The starting design is a helical minibinder of 63 residues that rests its first two helices against a polyketide cyclase from Jiangellaceae.

The target sequence, possibly one domain of the protein: MGPRRYVFGSRWRVAAPLDETWTFLTSPGQRWVDWWPSLETADVRRTAELVGSAARCTWRSPAGYRLTFGLTLTEVEPSRLVVLAADGDLTGTSTVLFAAEPEGTRLDIELRVTTTRAWMNAAGPVLGPLFRYGHRAVMRHGERGLRRVLAGSDVRDQRSAPGPSTVDDPGAPVKRENYC

The starting binder: DNEERIEREVRIFKEIFLESLDENGDEERVARPYEEFIKENIEDPELYERLKKVIEEVVRERQ

Here is the predicted structure of the unmutated complex.
């Protein structure tokens, strides 16, 4: 059974303005593992120009499987578009489009990949619902995590030490298991 | 707690498995990849046994 192609789309909305959202996500000090629960590890190497920056990431899907693949920034249009090349357990391309909205920022995220793991390829179309669920769950957790971290940081007039946040989703996977 | 988590995960798994059956229609053909998935990916022995039982029961009920 050969590799299977998947095209997944997700739309995130966050309350922060576009420029603040972009700056947060592209900041050298920002770590995705701090807010994206499904991301267990990320070994990141950044370039001054952003393009060529890479990370080797291990994800634990809420559906129960782990995927490890590299992500490399191949195109950057400030505050509008990034394109990432994926290589590893998933191989292909992801695009993220940023747009300003009256109440914040919209991110349109597309993932066009093939699977390279034998168990994923042997299953063919039969495990499609499992993979759709896993992708949906990972992305829902990412949106909630990003919303939380942006609400607790750059949009406030005064920076205070992070404390318990009432905007956290108590059932969200952004809890203690972000680093497991 | 742990039992509530397991019950939730079993329920979600069953819904996903039923969706695969609806899309593909052949119980034995669909069951095998799901059995292989849980063998490869589910580390908790209690959850594994529960999920294996779900596959077996759903297949039996549809025959």

On the binder's first helix, I12 and I16 cover a patch formed by the target's P129, L130 and Y133. Binder S20 hydrogen-bonds to the backbone of target V126, while binder E19 and E23 form salt bridges with target R132. From the second helix, V30, P33 and Y34 gather around target V126, and F37 and N41 reach target Y65.

All structures and outcomes here are computed, so each change in binding is a prediction and not a measurement. Each candidate is made from, and compared with, the best design so far, called the working design.

## E43Q

What happens when E43Q removes a negative charge from a binder loop? The mutation is predicted to be tolerated, with essentially no change in binding. The glutamate only grazes target R66, and the glutamine has no lasting partner, so there seems little to lose. Binder E23 gains a salt bridge with target R60, to no net benefit, and the working design keeps E43.

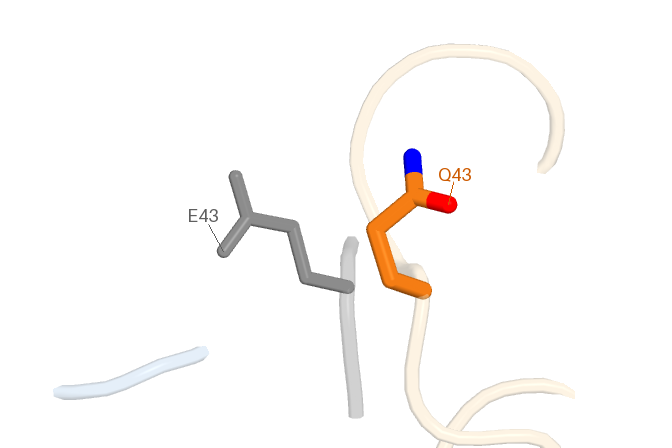
E43Q with the old binder laid onto the new pose, the old side chain in gray and the new in orange; target residues, blue in close-ups, are too distant to be drawn here. Here and below, any dashes link polar atoms that lie close in one sampled model; some don't hold up in repeat predictions, and the text doesn't count them.

## E35R and F37Y

How does the second helix take E35R and F37Y together? The pair is predicted to stabilize the complex, and both enter the working design.

Position 35 has no steady hold on the target before or after. At 37, tyrosine keeps phenylalanine's contacts with target Y65, W119 and L130 and adds a hydrogen bond to the backbone of target A63. Its hydroxyl is a plausible source of the gain, but the pose also shifts, and neither mutation can be credited alone.

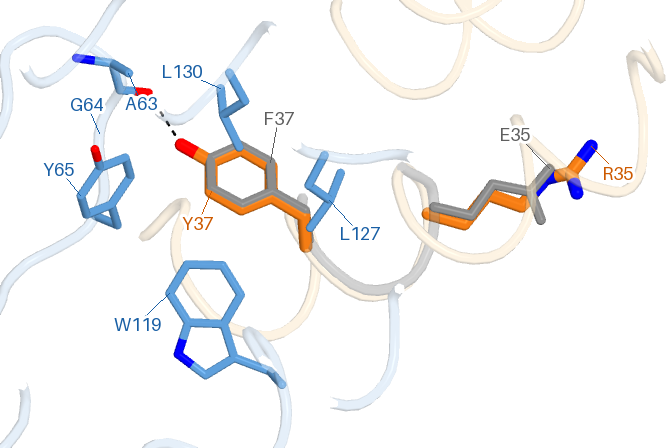
F37Y and E35R, with target residues including A63, Y65, W119 and L130.

## E23W

What does E23W, a tryptophan in the first helix, do? It is predicted to be damaging and is not kept. Glutamate pairs with the positive charge of target R132, whereas tryptophan finds no stable contact. Giving up a salt bridge for nothing in return probably explains the cost.

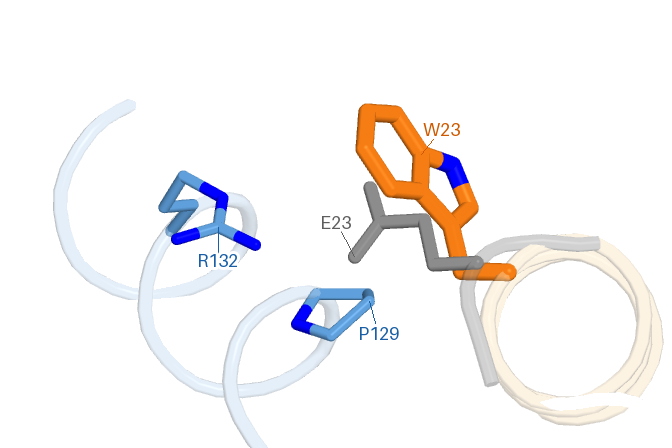
E23W, with target P129 and R132.

## R29F

How does the candidate with R29F in the second helix fare? Its complex is predicted to be destabilized, so R29 stays. The arginine only brushes target V126, while the phenylalanine sits against it. That looks like a good hydrophobic match, and the contacts do not explain the loss.

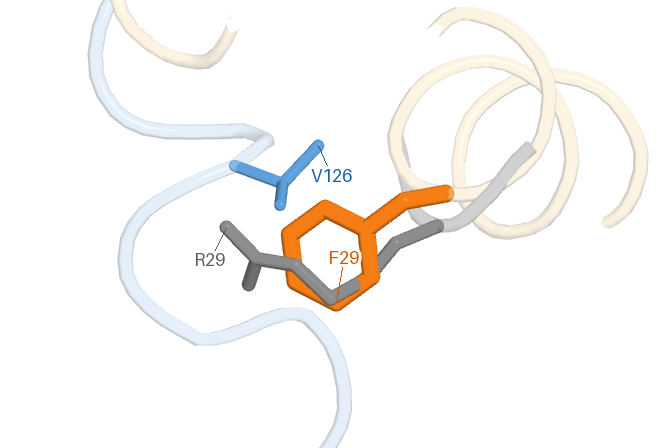
R29F beside target V126.

## Y37E

What if Y37E puts an acid in place of this second-helix ring? The change is predicted to be severely damaging, and Y37 remains. Tyrosine lies against target Y65, W119 and L130 and bonds to the backbone of target A63. With glutamate, the binder cannot be placed reliably. A charged group that prefers water is probably a poor substitute for a ring among these large hydrophobic neighbors.

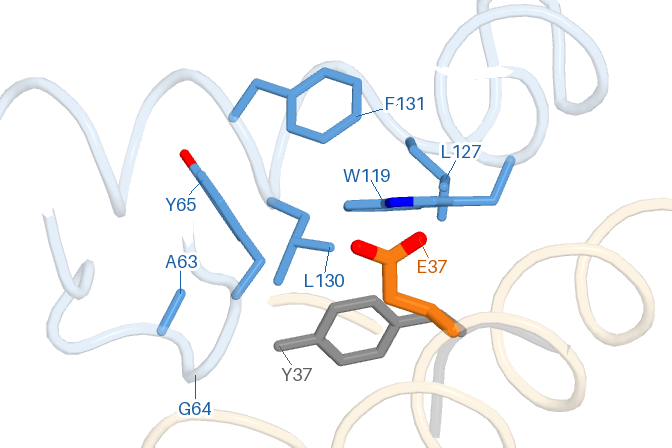
Y37E laid onto the earlier pose, with target residues including A63, Y65, W119 and L130.

## I12A and E23D

What comes of shortening two first-helix side chains with I12A and E23D? Together they are predicted to destabilize the complex greatly, and neither is kept.

The binder adopts a different pose. Where I12 lay against target Y133, alanine only skims target W119 and L127. Position 23 leaves target R132 and forms salt bridges with target R60 and R66. The new pairings evidently do not make up for the original arrangement, though either mutation could be responsible.

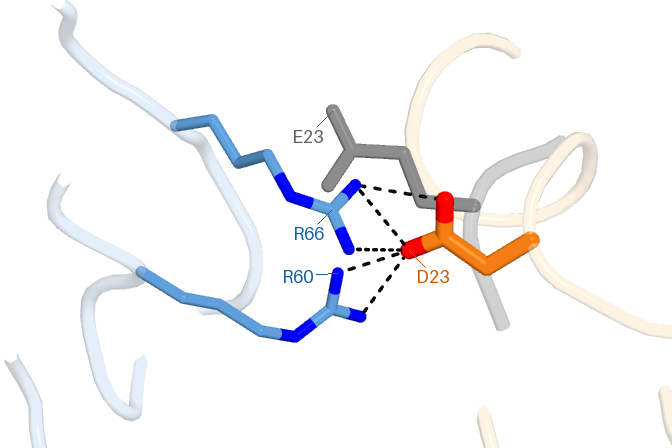
E23D with target R60 and R66, the old binder laid onto the new pose.

## Y34N

How does Y34N in the second helix affect binding? It is predicted to be highly damaging, so the tyrosine stays. Its ring covers target V126 and L127, and with asparagine no dependable binding mode emerges. A small polar amide probably cannot shield these nonpolar side chains as the ring does.

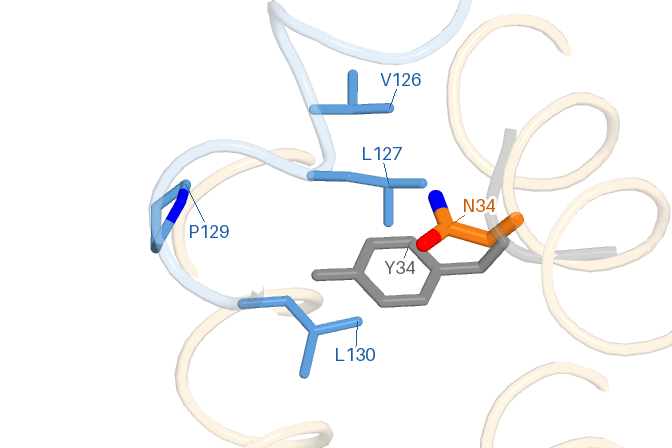
Y34N, with target V126, L127, P129 and L130.

## E23Y and P33M

What about one mutation in each contacting helix, E23Y and P33M? The prediction is a strongly destabilized complex, and the candidate is set aside.

In the working design, E23 pairs with target R132, and P33 nestles against target A123, V126 and L127. The candidate sits differently: Y23 hydrogen-bonds to the target's E40 and leans on its R60, while M33 meets target P62. Both positions lose their original partners, and their effects cannot be separated.

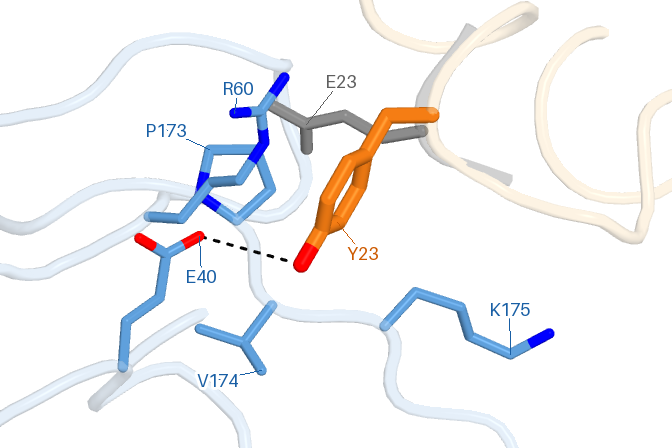
E23Y with target residues including E40 and R60, the old binder laid onto the new pose.

## E9K

What follows from E9K, a charge reversal in the first helix? It is predicted to be advantageous and joins the working design. Neither side chain touches the target consistently, so direct contacts offer no explanation. The binder is rich in acidic residues, and lysine may ease repulsion among them, but that is only a guess.

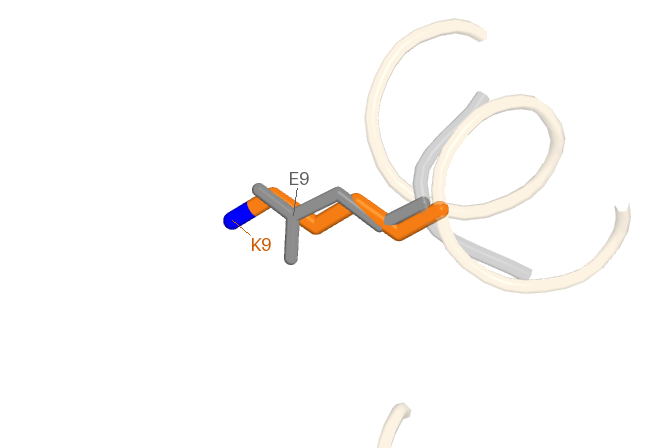
E9K, with no target residue near enough to be drawn.

## I12Y and N41D

How does the binder respond to I12Y in the first helix with N41D in the second? The combination is predicted to be very damaging and is dropped. Beforehand, I12 touches target Y133, and N41 rests against target Y65 and W119. Afterwards, the binder's placement is uncertain. Extra bulk at 12 or a charge beside aromatic rings at 41 could be the cause, as could both.

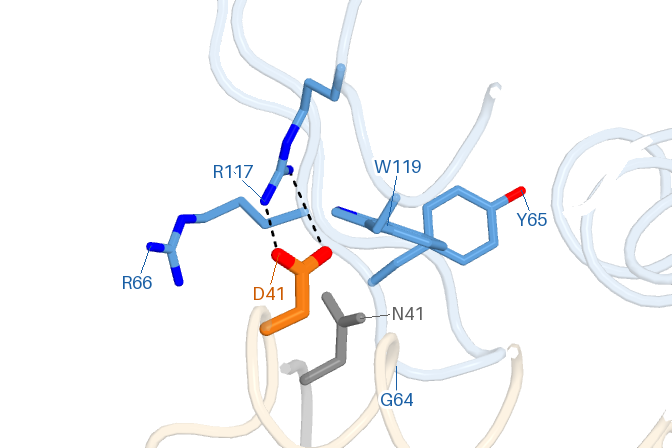
N41D, with target residues including Y65, R66 and W119.

## I16D

What is the effect of I16D, midway along the first helix? A large destabilization of the complex is predicted, and I16 is retained. Isoleucine fits among target P129, L130 and Y133, while the aspartate candidate has no convincing pose. Burying a short, charged side chain in this hydrophobic patch would likely be costly.

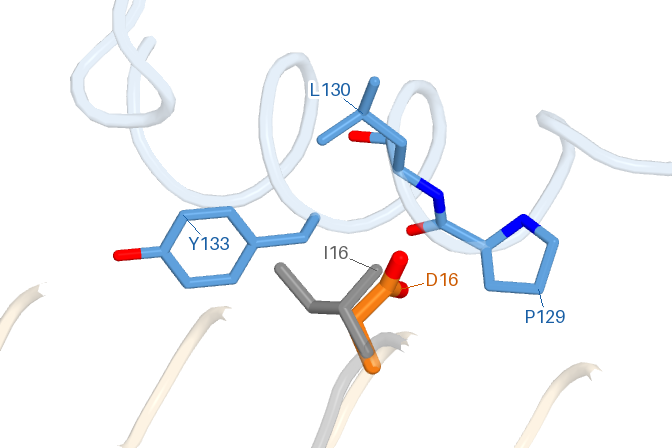
I16D laid onto the earlier pose, with target P129, L130 and Y133.

## E23M and Y34V

Where do two hydrophobic replacements, E23M and Y34V, lead? They are predicted to be severely damaging, and neither goes forward.

In the working design, E23 on the first helix touches target P129 as well as pairing with target R132. Y34 on the second spans target V126, L127 and L130. The candidate cannot be positioned with any certainty. Methionine cannot form a salt bridge and valine lacks tyrosine's reach, so either may contribute.

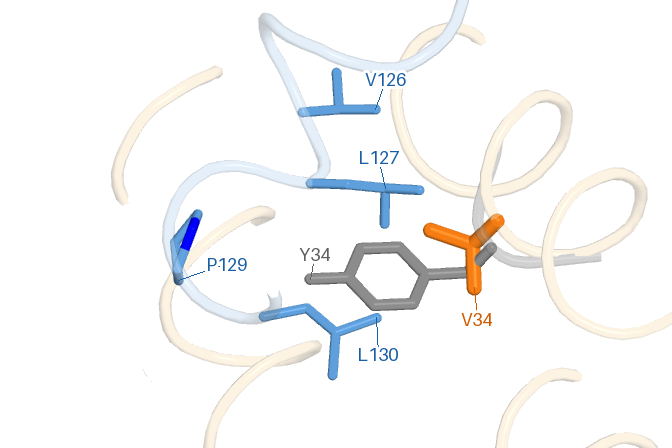
Y34V, with target V126, L127, P129 and L130.

## Y34E

And Y34E, on its own? This mutation is predicted to destabilize the complex sharply, leaving the working design unchanged. Tyrosine's contacts with target V126, L127 and L130 give way to a model with no trustworthy arrangement. Along with the asparagine result, this suggests that the patch needs a broad nonpolar face from the binder.

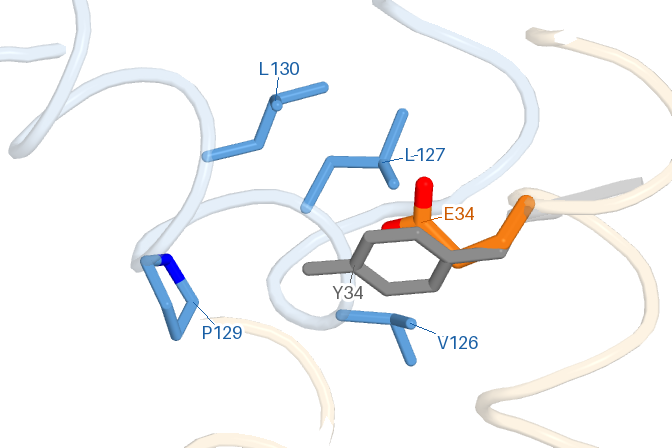
Y34E laid onto the earlier pose, with target V126, L127, P129 and L130.

## P33F

What happens when P33F replaces the proline in the second helix? The swap is predicted to be damaging and is not adopted. Phenylalanine keeps proline's contacts with target A123 and V126 but trades target L127 for A122. Farther along the helix, binder N41 loses touch with target W119. The ring may be too bulky to let the helix lie as before.

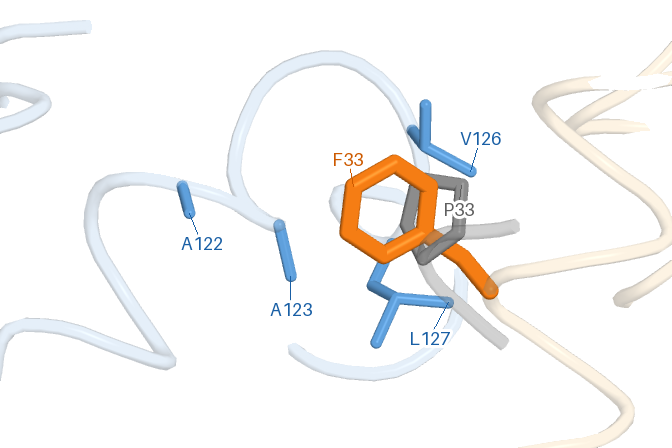
P33F, with target A122, A123, V126 and L127.

## N41L

How does N41L suit the end of the second helix? It is predicted to be highly damaging, so asparagine stays. Both side chains lie against target Y65 and W119, and leucine might seem the more natural partner for those rings. The contacts leave this large loss unexplained, although asparagine's shape or polarity may matter.

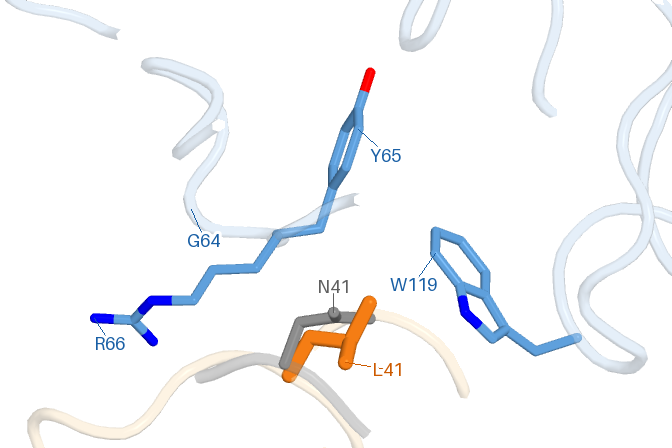
N41L, with target G64, Y65, R66 and W119.

## P33V

What does P33V do in the second helix? Valine is predicted to stabilize the complex and is carried forward. It keeps proline's contacts with target A123, V126 and L127, and binder Y37 now reaches target L127 too. Valine also restores the backbone NH that proline lacks, which may help the helix. Phenylalanine does that as well, however, so compact size is the likelier distinction.

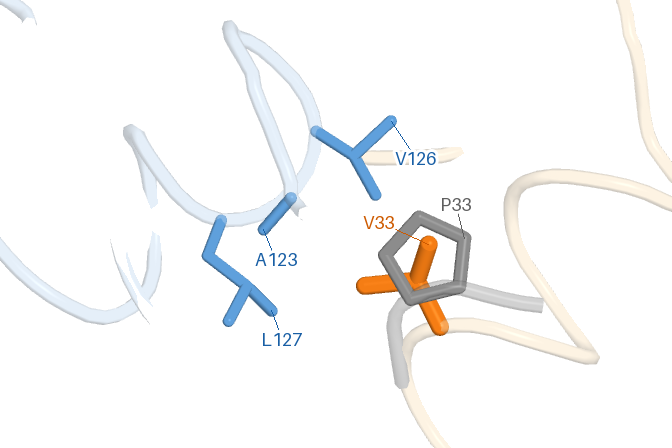
P33V, with target A123, V126 and L127.

## The resulting design

The best design overall carries E9K, P33V, E35R and F37Y, and is predicted to form a far more stable complex than the starting design.

Its sequence: DNEERIERKVRIFKEIFLESLDENGDEERVARVYREYIKENIEDPELYERLKKVIEEVVRERQ

The interface is modelled with confidence and preserves the original contacts. Binder Y37 now hydrogen-bonds to the target backbone at A63 and Y65. In the binder's loops, N24 touches target V126 and E43 forms a salt bridge with target R66.

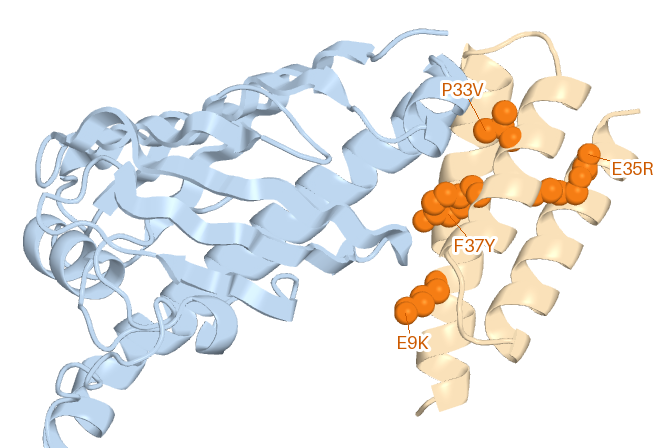
The whole final complex, with the target in pale blue, the binder in pale orange and the side chains that differ from the start as orange spheres.

## What this target wants

The predictions favor a binder that covers the target's hydrophobic surface from A123 to Y133 with well-fitted nonpolar side chains. On the binder, that means isoleucine at 16, a compact residue such as valine at 33, and aromatic rings at 34 and 37. Tyrosine at 37 can both lie against target Y65 and W119 and bond to the nearby backbone. I12 covers target Y133, though its importance is never tested alone.

Around this core, the predictions favor glutamate at 23, joining binder E19 at target R132, and asparagine at 41. Away from the interface, they favor lysine at 9, while R35 comes along without separate evidence.

They argue against acids at 16, 34 and 37, a small polar residue at 34, bulky aromatics at 23, 29 and 33, and leucine at 41. Even against this hydrophobic surface, a greasier side chain is no guarantee of better predicted binding.